Substitutions in a minibinder against a Paraburkholderia unamae protein

The target was a carboxypeptidase-like regulatory domain-containing protein from Paraburkholderia unamae.

Target sequence: MSRTTRFYRSVTAASLFVLAASMHVASAQTTAGLPAVQGQNHVEYVTGGIGHDQALALRDAGHTWPLSLGFFGPQGDYLANVHVEITAANAQKLLQAESTGPYMLVKLQPGAYHVTARYEGNTQQKDITIPQGKNEAVSFRF

Starting binder sequence: DEIVLTEEELKRLFRAIVRVLLRANINPSEEDIEILEKLYDIVDRILRESAERYSEENVARLRYYRNTMKREIERLKRILQ

Predicted complex (target, then binder):
């Protein structure tokens, strides 16, 4: 048995695989609460709301997250599969994600941001400011 | 026979499920129950008969949507029937 091959596989591969598998499973299920939190470029976010209870939970939790995004049609119907891009004022790309329901909550530092939402070929952009110690709620209507 | 969907076909299935669930959340109807029951049966059959043909991630997604549809079907029946 090669000492290097056995040691490397045991320590590195198993640890990374278990973490990745745990994150994927967590992102697929919550029983009565929010969807699993995801991360991209050190930005935490959560999206969902396809079931009744999850939609209520995300709407309510939006009051405690720095940024709450909502996605609605002309008559207030819920939308999903909205492509979202968030960039900082210095043009740094922070998030590119697809919504999986009418809500997306994003943990951002205070500051100015450009939020782009695209749904079925229609693109909207909003410039927002997240104040220190407060949250910002933004709705996109398509 | 065995249902084995491509990634693109799975994406379309999930989008269809999501569309019906979102509609039923706002404007429930008896038609939504019928559609969700058909979609549930497809997903349940995949999980019972073909789960090993799919990645762990896709099996977790399939289980999530199956469980969500079951809860929503039960809710819709309580309020409409």
């Amino acid at each position: 048995m090669s000492r290097t091959t056995r040691f490397y596989r045991s320590v590195t591969a198993a640890s990374l695989f278990v973490l990745a598998a745990s994150m994927h499973v967590a992102s697929a299920q919550t029983t009565a609460g929010l969807p699993a939190v995801q991360g991209q470029n050190h930005v935490e976010y959560v999206t969902g709301g396809i079931g009744h209870d999850q939609a209520l939970a995300l709407r309510d939790a939006g009051h405690t997250w720095p940024l709450s995004l909502g996605f609605f049609g002309p008559q207030g119907d819920y939308l999903a599969n909205v492509h979202v891009e968030i960039t900082a004022a210095n043009a740094q790309k922070l998030l590119q994600a697809e919504s999986t329901g009418p809500y997306m909550l994003v943990k951002l530092q205070p500051g100015a941001y450009h939020v782009t939402a695209r749904y079925e070929g229609n693109t909207q952009q909003k410039d927002i400011t997240i104040p220190q110690g407060k949250n910002e709620a933004v709705s996109f209507r398509f | 026979d065995e249902i084995v969907l491509t990634e693109e076909e799975l994406k379309r299935l999930f989008r269809a499920i999501v569309r019906v669930l979102l509609r039923a959340n706002i404007n429930p109807s008896e038609e939504d129950i019928e559609i969700l029951e058909k979609l549930y049966d497809i997903v349940d059959r995949i999980l019972r008969e073909s789960a090993e043909r799919y990645s762990e991630e896709n099996v977790a997604r399939l289980r999530y949507y199956r469980n969500t549809m079951k809860r929503e079907i039960e809710r819709l029946k309580r309020i409409l029937q």

All structures and binding outcomes were predicted computationally, and none was measured in the lab.

Round 1 combined Ile26→Glu/Tyr64→Thr/Asn67→Glu/Glu72→Asp. In the binder's first helix, Ile26 lay against target Tyr78. In its third, Tyr64 touched target Ile50 and hydrogen-bonded to Gln54, Glu72 met target Gly51 and the His52 backbone, and Asn67 had no stable partner. The variant performed on a par with the starting design in silico, which remained the baseline. Glu26 reached target Asp77 and bonded to the Tyr78 backbone, and Asp72 kept the bond to His52, but Thr64 lost touch with the target and binder Asn25 stopped bonding to His52. Gains and losses may have cancelled.

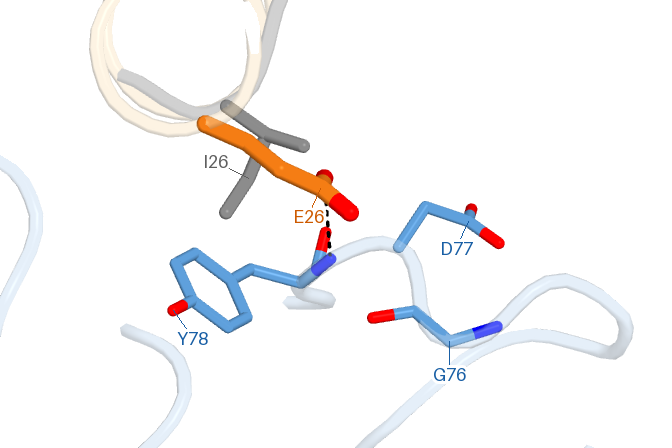
Ile26→Glu beside target Gly76, Asp77 and Tyr78, with the old side chain in gray, the new one in orange and target residues in blue. These views use one predicted model apiece and draw its polar contacts as dashes; some don't hold up in repeat predictions, and the text doesn't count them.

Round 2 tested Asn25→Gln in the first helix, where the asparagine hydrogen-bonded to target His52 and rested on Tyr78. This variant outperformed the baseline by a wide margin in silico and replaced it. Gln25 bonded to the backbone of target Gly49 and Ile50 while lying against Gly51 and Tyr78, and the shifted pose brought binder Leu22 onto target Pro102. The extra methylene probably let the amide reach the main chain of this glycine-rich loop, which few side chains shield.

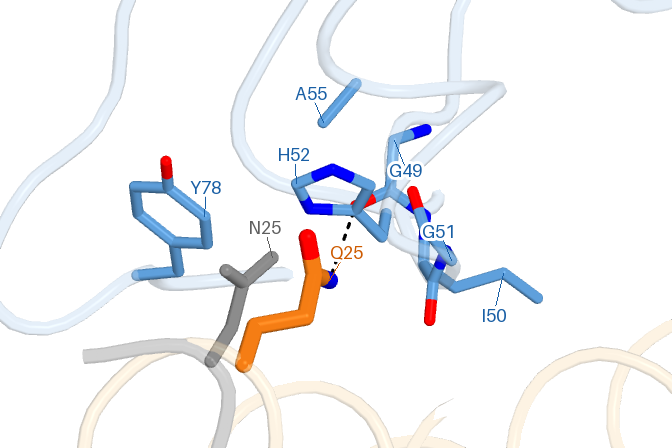
Asn25→Gln with target Gly49 through His52, Ala55 and Tyr78.

Round 3 introduced Arg75→Lys in the third helix, where the arginine leaned on target His52. The lysine variant underperformed in silico and was dropped. Lys75 still touched His52 and added a salt bridge to target Asp53, while the pose moved and binder Tyr64 and Tyr65 left Ile50. The contacts offered no clear explanation, although a flat guanidinium group may suit a histidine ring better than an amine does.

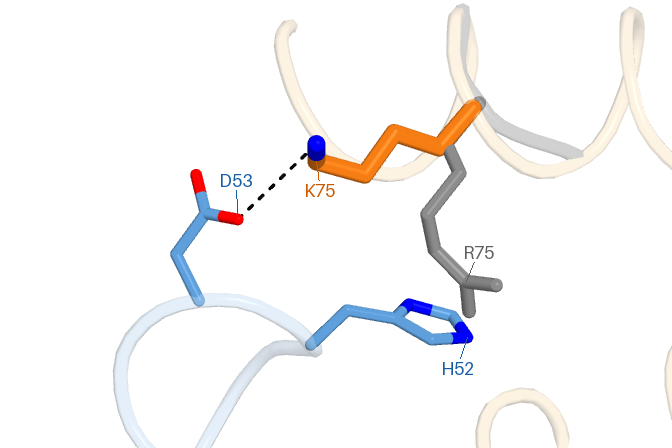
Arg75→Lys near target His52 and Asp53, with the old binder laid onto the new pose.

In round 4, Ile26→Phe replaced a side chain whose only target partner was Tyr78. The design outperformed the baseline in silico, and the substitution was carried forward. Phe26 spread across target Gln75, Gly76, Asp77 and Tyr78, and binder Gln25 now bonded to the backbone of Gly49 and Gly51. A broad ring likely covered this loop more fully than isoleucine could. Binder Tyr64 and Tyr65 again left Ile50, suggesting that those contacts were dispensable.

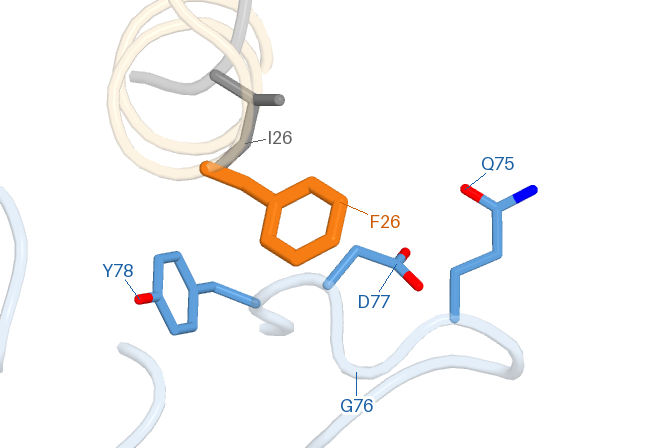
Ile26→Phe with target Gln75, Gly76, Asp77 and Tyr78.

Round 5 examined Glu72→Asp alone, shortening a binder residue that touched target Gly51 and hydrogen-bonded to the His52 backbone. Computed performance was essentially unchanged, and the baseline kept its glutamate. Asp72 preserved both interactions, so either length of acid appeared adequate. A new salt bridge between binder Arg71 and target Asp53 brought no evident benefit.

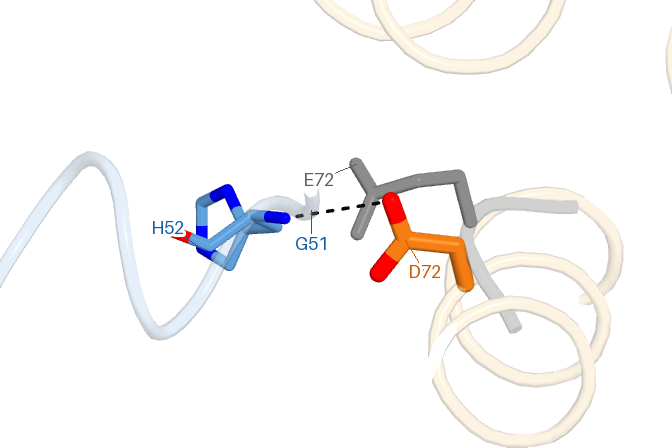
Glu72→Asp next to target Gly51 and His52.

Round 6 applied Gln25→Asn to the residue bonded to the backbone of target Gly49 and Gly51. In silico, the variant greatly underperformed the baseline and was discarded. Asn25 returned to bonding with target His52, and binder Phe26 lost contact with Tyr78. The result mirrored round 2 and supported the inference that the amide needed glutamine's reach.

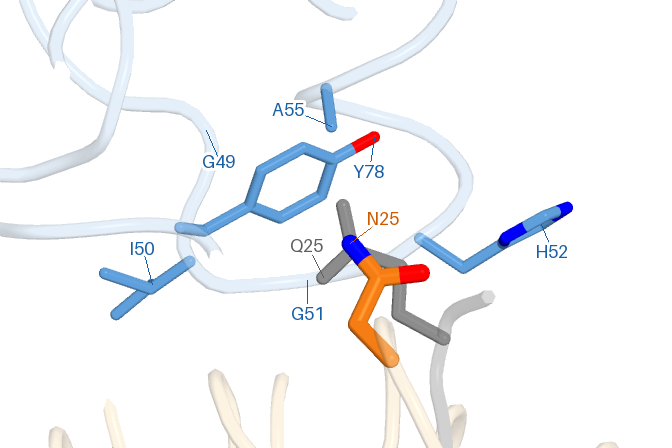
Gln25→Asn with target Gly49 through His52, Ala55 and Tyr78.

Round 7 brought together Leu22→Ala/Gln25→Phe/Glu56→Tyr/Arg61→Ile. Leu22, in the first helix, sat among target Ile50, Tyr78, Leu79 and Pro102, and Gln25 held the loop backbone. In the third helix, Glu56 had no lasting target contact and Arg61 only grazed target Ser27. The combination underperformed severely in silico and was not kept. No reliable binding pose emerged. Removing most of a hydrophobic side chain and replacing a hydrogen-bonding amide with a ring were both plausible causes, but their effects could not be separated.

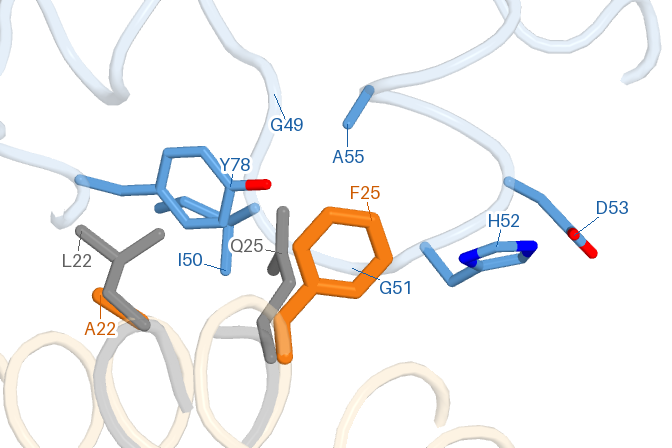
Gln25→Phe and Leu22→Ala near target Gly49 through Asp53, Ala55 and Tyr78, with the variant laid onto the earlier design's pose.

Round 8 made the substitution Phe26→Glu, at the ring covering target Gln75 through Tyr78. It fell far short of the baseline in silico and was set aside. Glu26 touched only target Asp77, and binder Leu22 lost Leu79. The loss of ring coverage was a likely cause, perhaps compounded by placing one acid beside another. Glutamate had been tolerated in round 1, but there it replaced the smaller isoleucine and came with other substitutions.

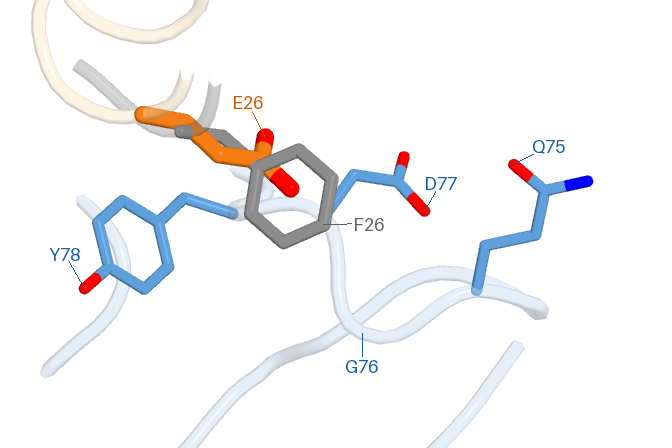
Phe26→Glu with target Gln75, Gly76, Asp77 and Tyr78.

Round 9 comprised Val18→Pro/Gln25→Asn/Asn27→Arg/Asn67→Glu. Val18, in the first helix, touched target Ile50, and Gln25 bonded to the same loop. Neither Asn27, in a binder loop, nor Asn67 engaged the target consistently. This set also underperformed heavily in silico, leaving the baseline in place. Pro18 still met Ile50, but Asn25 merely brushed the loop and binder Phe26 lost Tyr78. Gln25→Asn had been costly by itself and could account for the result, though proline may also have disturbed the helix.

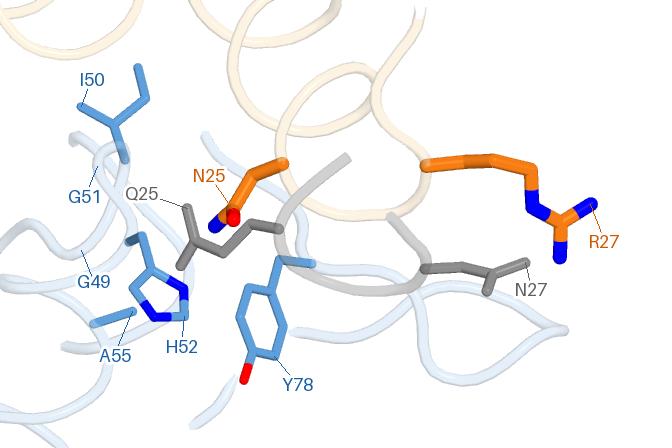
Gln25→Asn and Asn27→Arg with target Gly49 through His52, Ala55 and Tyr78.

Round 10 tested Leu22→Asn, at the leucine nestled among target Ile50, Tyr78, Leu79 and Pro102. The outcome in silico was a large underperformance, so leucine was retained. The variant could not be placed on the target with confidence. Asparagine is close to leucine in size but polar, which suggested that this patch required a hydrophobic partner.

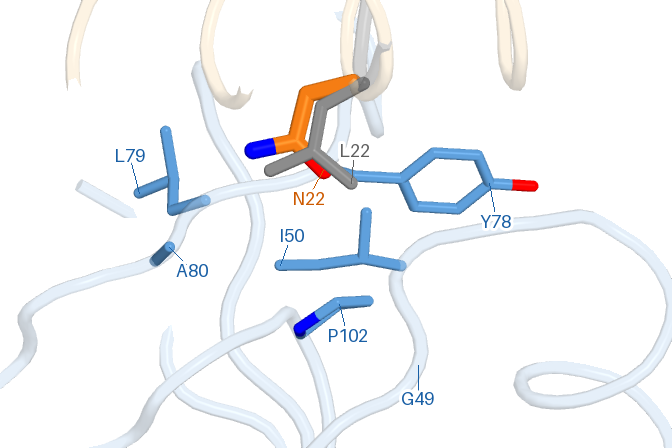
Leu22→Asn near target Gly49, Ile50, Tyr78, Leu79, Ala80 and Pro102, with the variant laid onto the earlier design's pose.

Round 11 combined Val18→Ile/Leu21→Val/Tyr64→Ser/Glu72→Asp. Val18 and Leu21 both contacted target Ile50 from the first helix, Tyr64 touched target Ser27 and bonded to Gln54, and Glu72 engaged Gly51 and His52. Together the substitutions outperformed the baseline in silico, and all were adopted. Ile18 and Val21 stayed on Ile50, Asp72 kept the glutamate's interactions, and Ser64 had no regular partner. In the adjusted pose, binder Arg71 formed a salt bridge with target Asp53, and binder Arg75 hydrogen-bonded to His52. A better fit around Ile50 may have contributed, but no single substitution could be credited, and Glu72→Asp alone had been neutral.

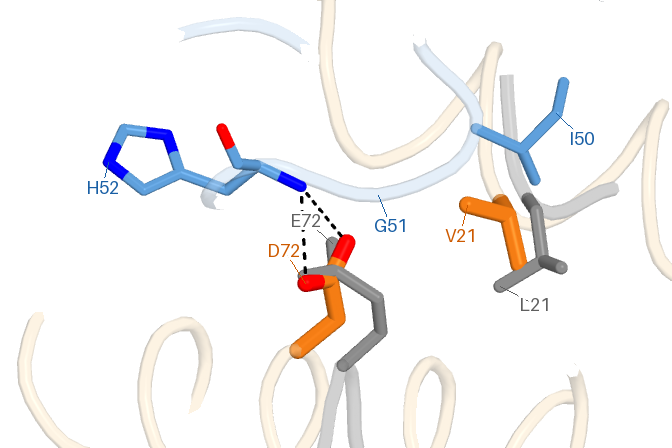
Glu72→Asp and Leu21→Val with target Ile50, Gly51 and His52.

Round 12 introduced Ile18→Met/Val21→Ile/Phe26→Ala/Arg75→Phe. Ile18 and Val21 rested on target Ile50, Phe26 covered Gln75 through Tyr78, and Arg75 bonded to His52. The variant markedly underperformed the new baseline in silico and went no further. Met18 and Ile21 maintained contact with Ile50, but Ala26 scarcely reached Tyr78, and Phe75 lay on His52 without a hydrogen bond. Uncovering the target loop at position 26 probably mattered, although the effect was not isolated.

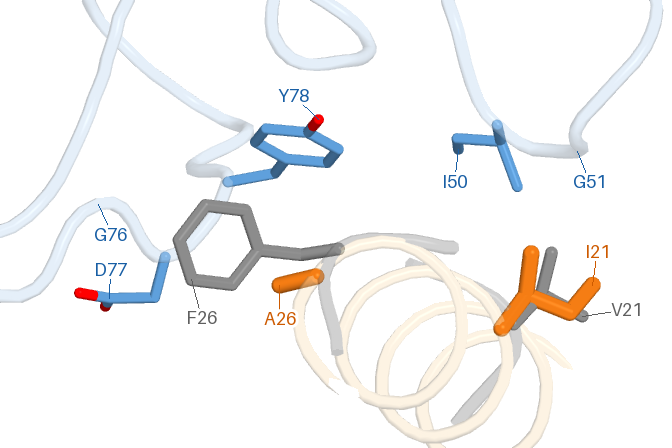
Phe26→Ala and Val21→Ile near target Ile50, Gly51, Gly76, Asp77 and Tyr78, with the old binder laid onto the new pose.

Round 13 consisted of Ile18→Val/Phe26→Ile/Glu49→Asp/Glu52→Ser. Ile18 touched target Ile50 and Phe26 spanned Gln75 through Tyr78, whereas binder Glu49, in the second helix, and Glu52, in the following loop, made no persistent target contact. The design underperformed in silico, and the baseline stood. Val18 still met Ile50, but Ile26 reached only Tyr78. That smaller footprint was the likeliest cause, in line with round 4.

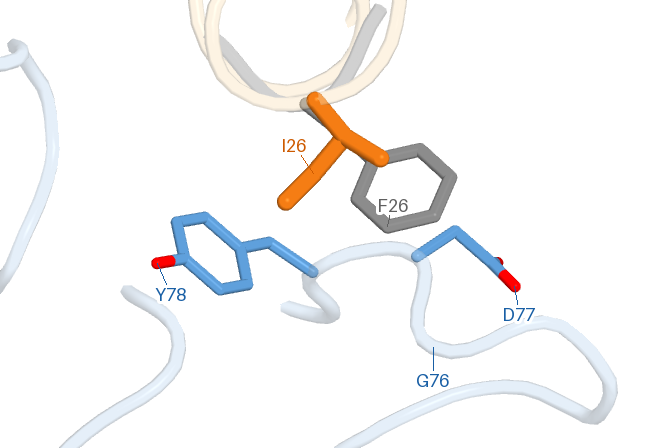
Phe26→Ile near target Gly76, Asp77 and Tyr78, with the old binder laid onto the new pose.

Round 14 exchanged isomers with Ile18→Leu, at a residue in contact with target Ile50. Leucine underperformed isoleucine by a large margin in silico and was rejected. Leu18 touched target Ala80 as well as Ile50, but the pose shifted and binder Leu22 lost both Ile50 and Pro102. Moving the branch point outward along the side chain apparently displaced the neighboring leucine from its hydrophobic patch.

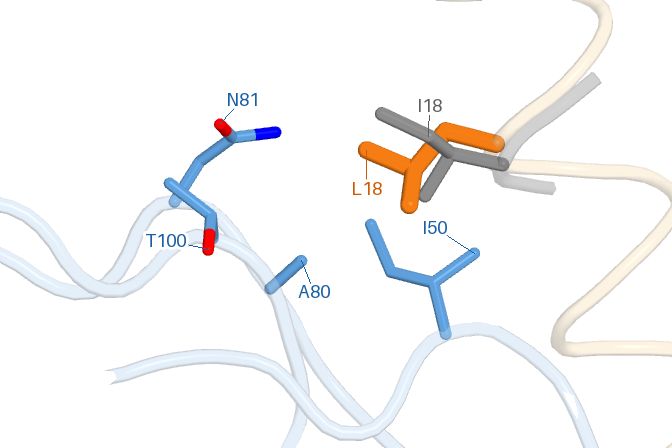
Ile18→Leu with target Ile50, Ala80, Asn81 and Thr100.

Round 15 tested Gln25→Asp. The glutamine bonded to the backbone of target Gly49 and Gly51 and also touched His52 and Tyr78. In silico this was a steep underperformance, and glutamine stayed. Like asparagine, Asp25 bonded to His52 in place of the loop backbone, and binder Arg75 lost its own bond to that histidine. Aspartate was probably too short, and it could not donate hydrogen bonds to backbone carbonyls.

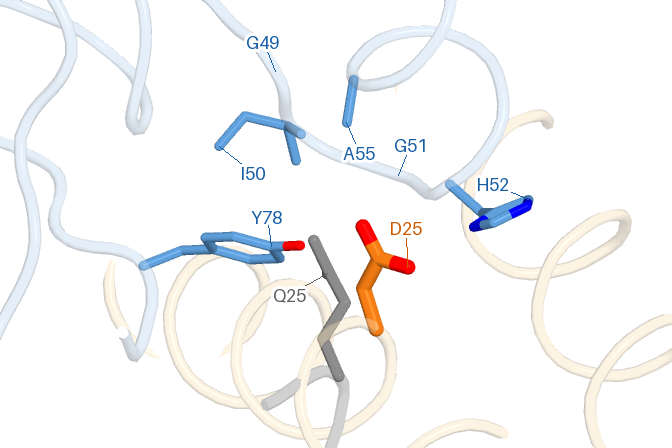
Gln25→Asp with target Gly49 through His52, Ala55 and Tyr78.

Round 16 combined Ile18→Val/Phe26→Gln/Glu49→Asp/Glu52→Asp. Again, Ile18 contacted target Ile50, Phe26 covered Gln75 through Tyr78, and the binder's glutamates had no steady partners. The variant roughly matched the baseline in silico and did not replace it. Val18 remained on Ile50, while Gln26 lay against target Asp77 and Tyr78 and hydrogen-bonded to the backbone of Gly76 and Tyr78. Those bonds may have compensated for the missing ring. Comparison with round 13 supported this reading, although binder position 52 also differed.

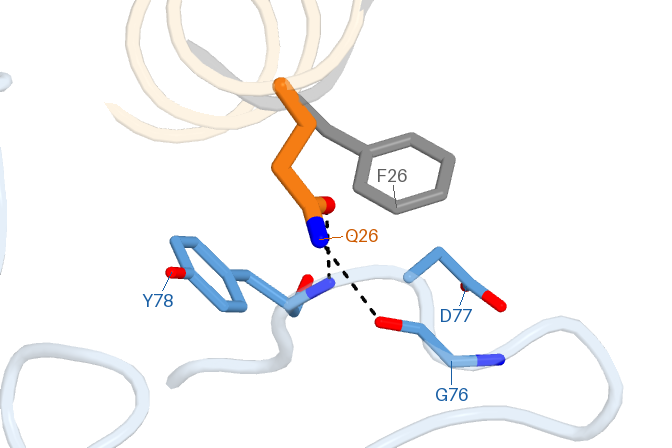
Phe26→Gln near target Gly76, Asp77 and Tyr78, with the old binder laid onto the new pose.

The best design overall came from round 11 and carried Val18→Ile/Leu21→Val/Asn25→Gln/Ile26→Phe/Tyr64→Ser/Glu72→Asp. It far outperformed the starting design in silico, and its interface was predicted with confidence.

Final binder sequence: DEIVLTEEELKRLFRAIIRVVLRAQFNPSEEDIEILEKLYDIVDRILRESAERYSEENVARLRSYRNTMKRDIERLKRILQ

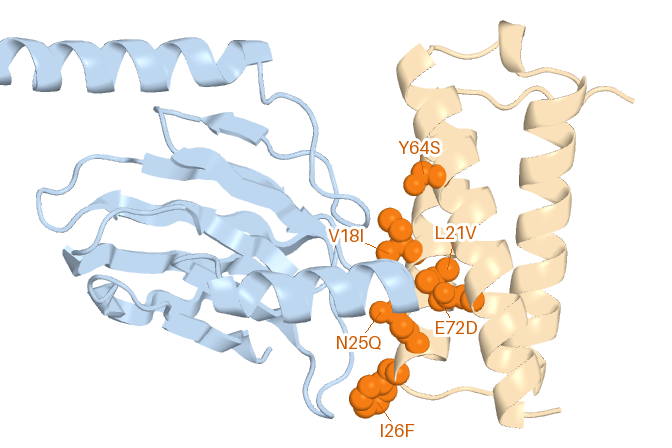
The final complex, with the target in pale blue, the binder in pale orange and side chains that differ from the start as orange spheres.

Overall, the predictions favored a binder whose first helix engaged the target loops around Ile50 and Tyr78. They favored hydrophobic leucine at binder position 22, against target Ile50, Tyr78 and Pro102, and glutamine at 25, long enough to bond to the backbone of target Gly49 and Gly51. Position 26 did best with phenylalanine covering target Gln75 through Tyr78, with backbone-bonding glutamine a possible alternative. Around target Ile50, the β-branched isoleucine or valine suited binder position 18, and valine served at 21. From the third helix, either acid at 72 met the target His52 backbone, arginine at 75 engaged His52, and Arg71 paired with target Asp53, though salt bridges to that residue did not by themselves improve the predictions. The substitutions to avoid for predicted binding were leucine at 18, polar asparagine at 22, the shorter asparagine or aspartate at 25, glutamate, isoleucine or probably alanine in place of Phe26, and lysine at 75.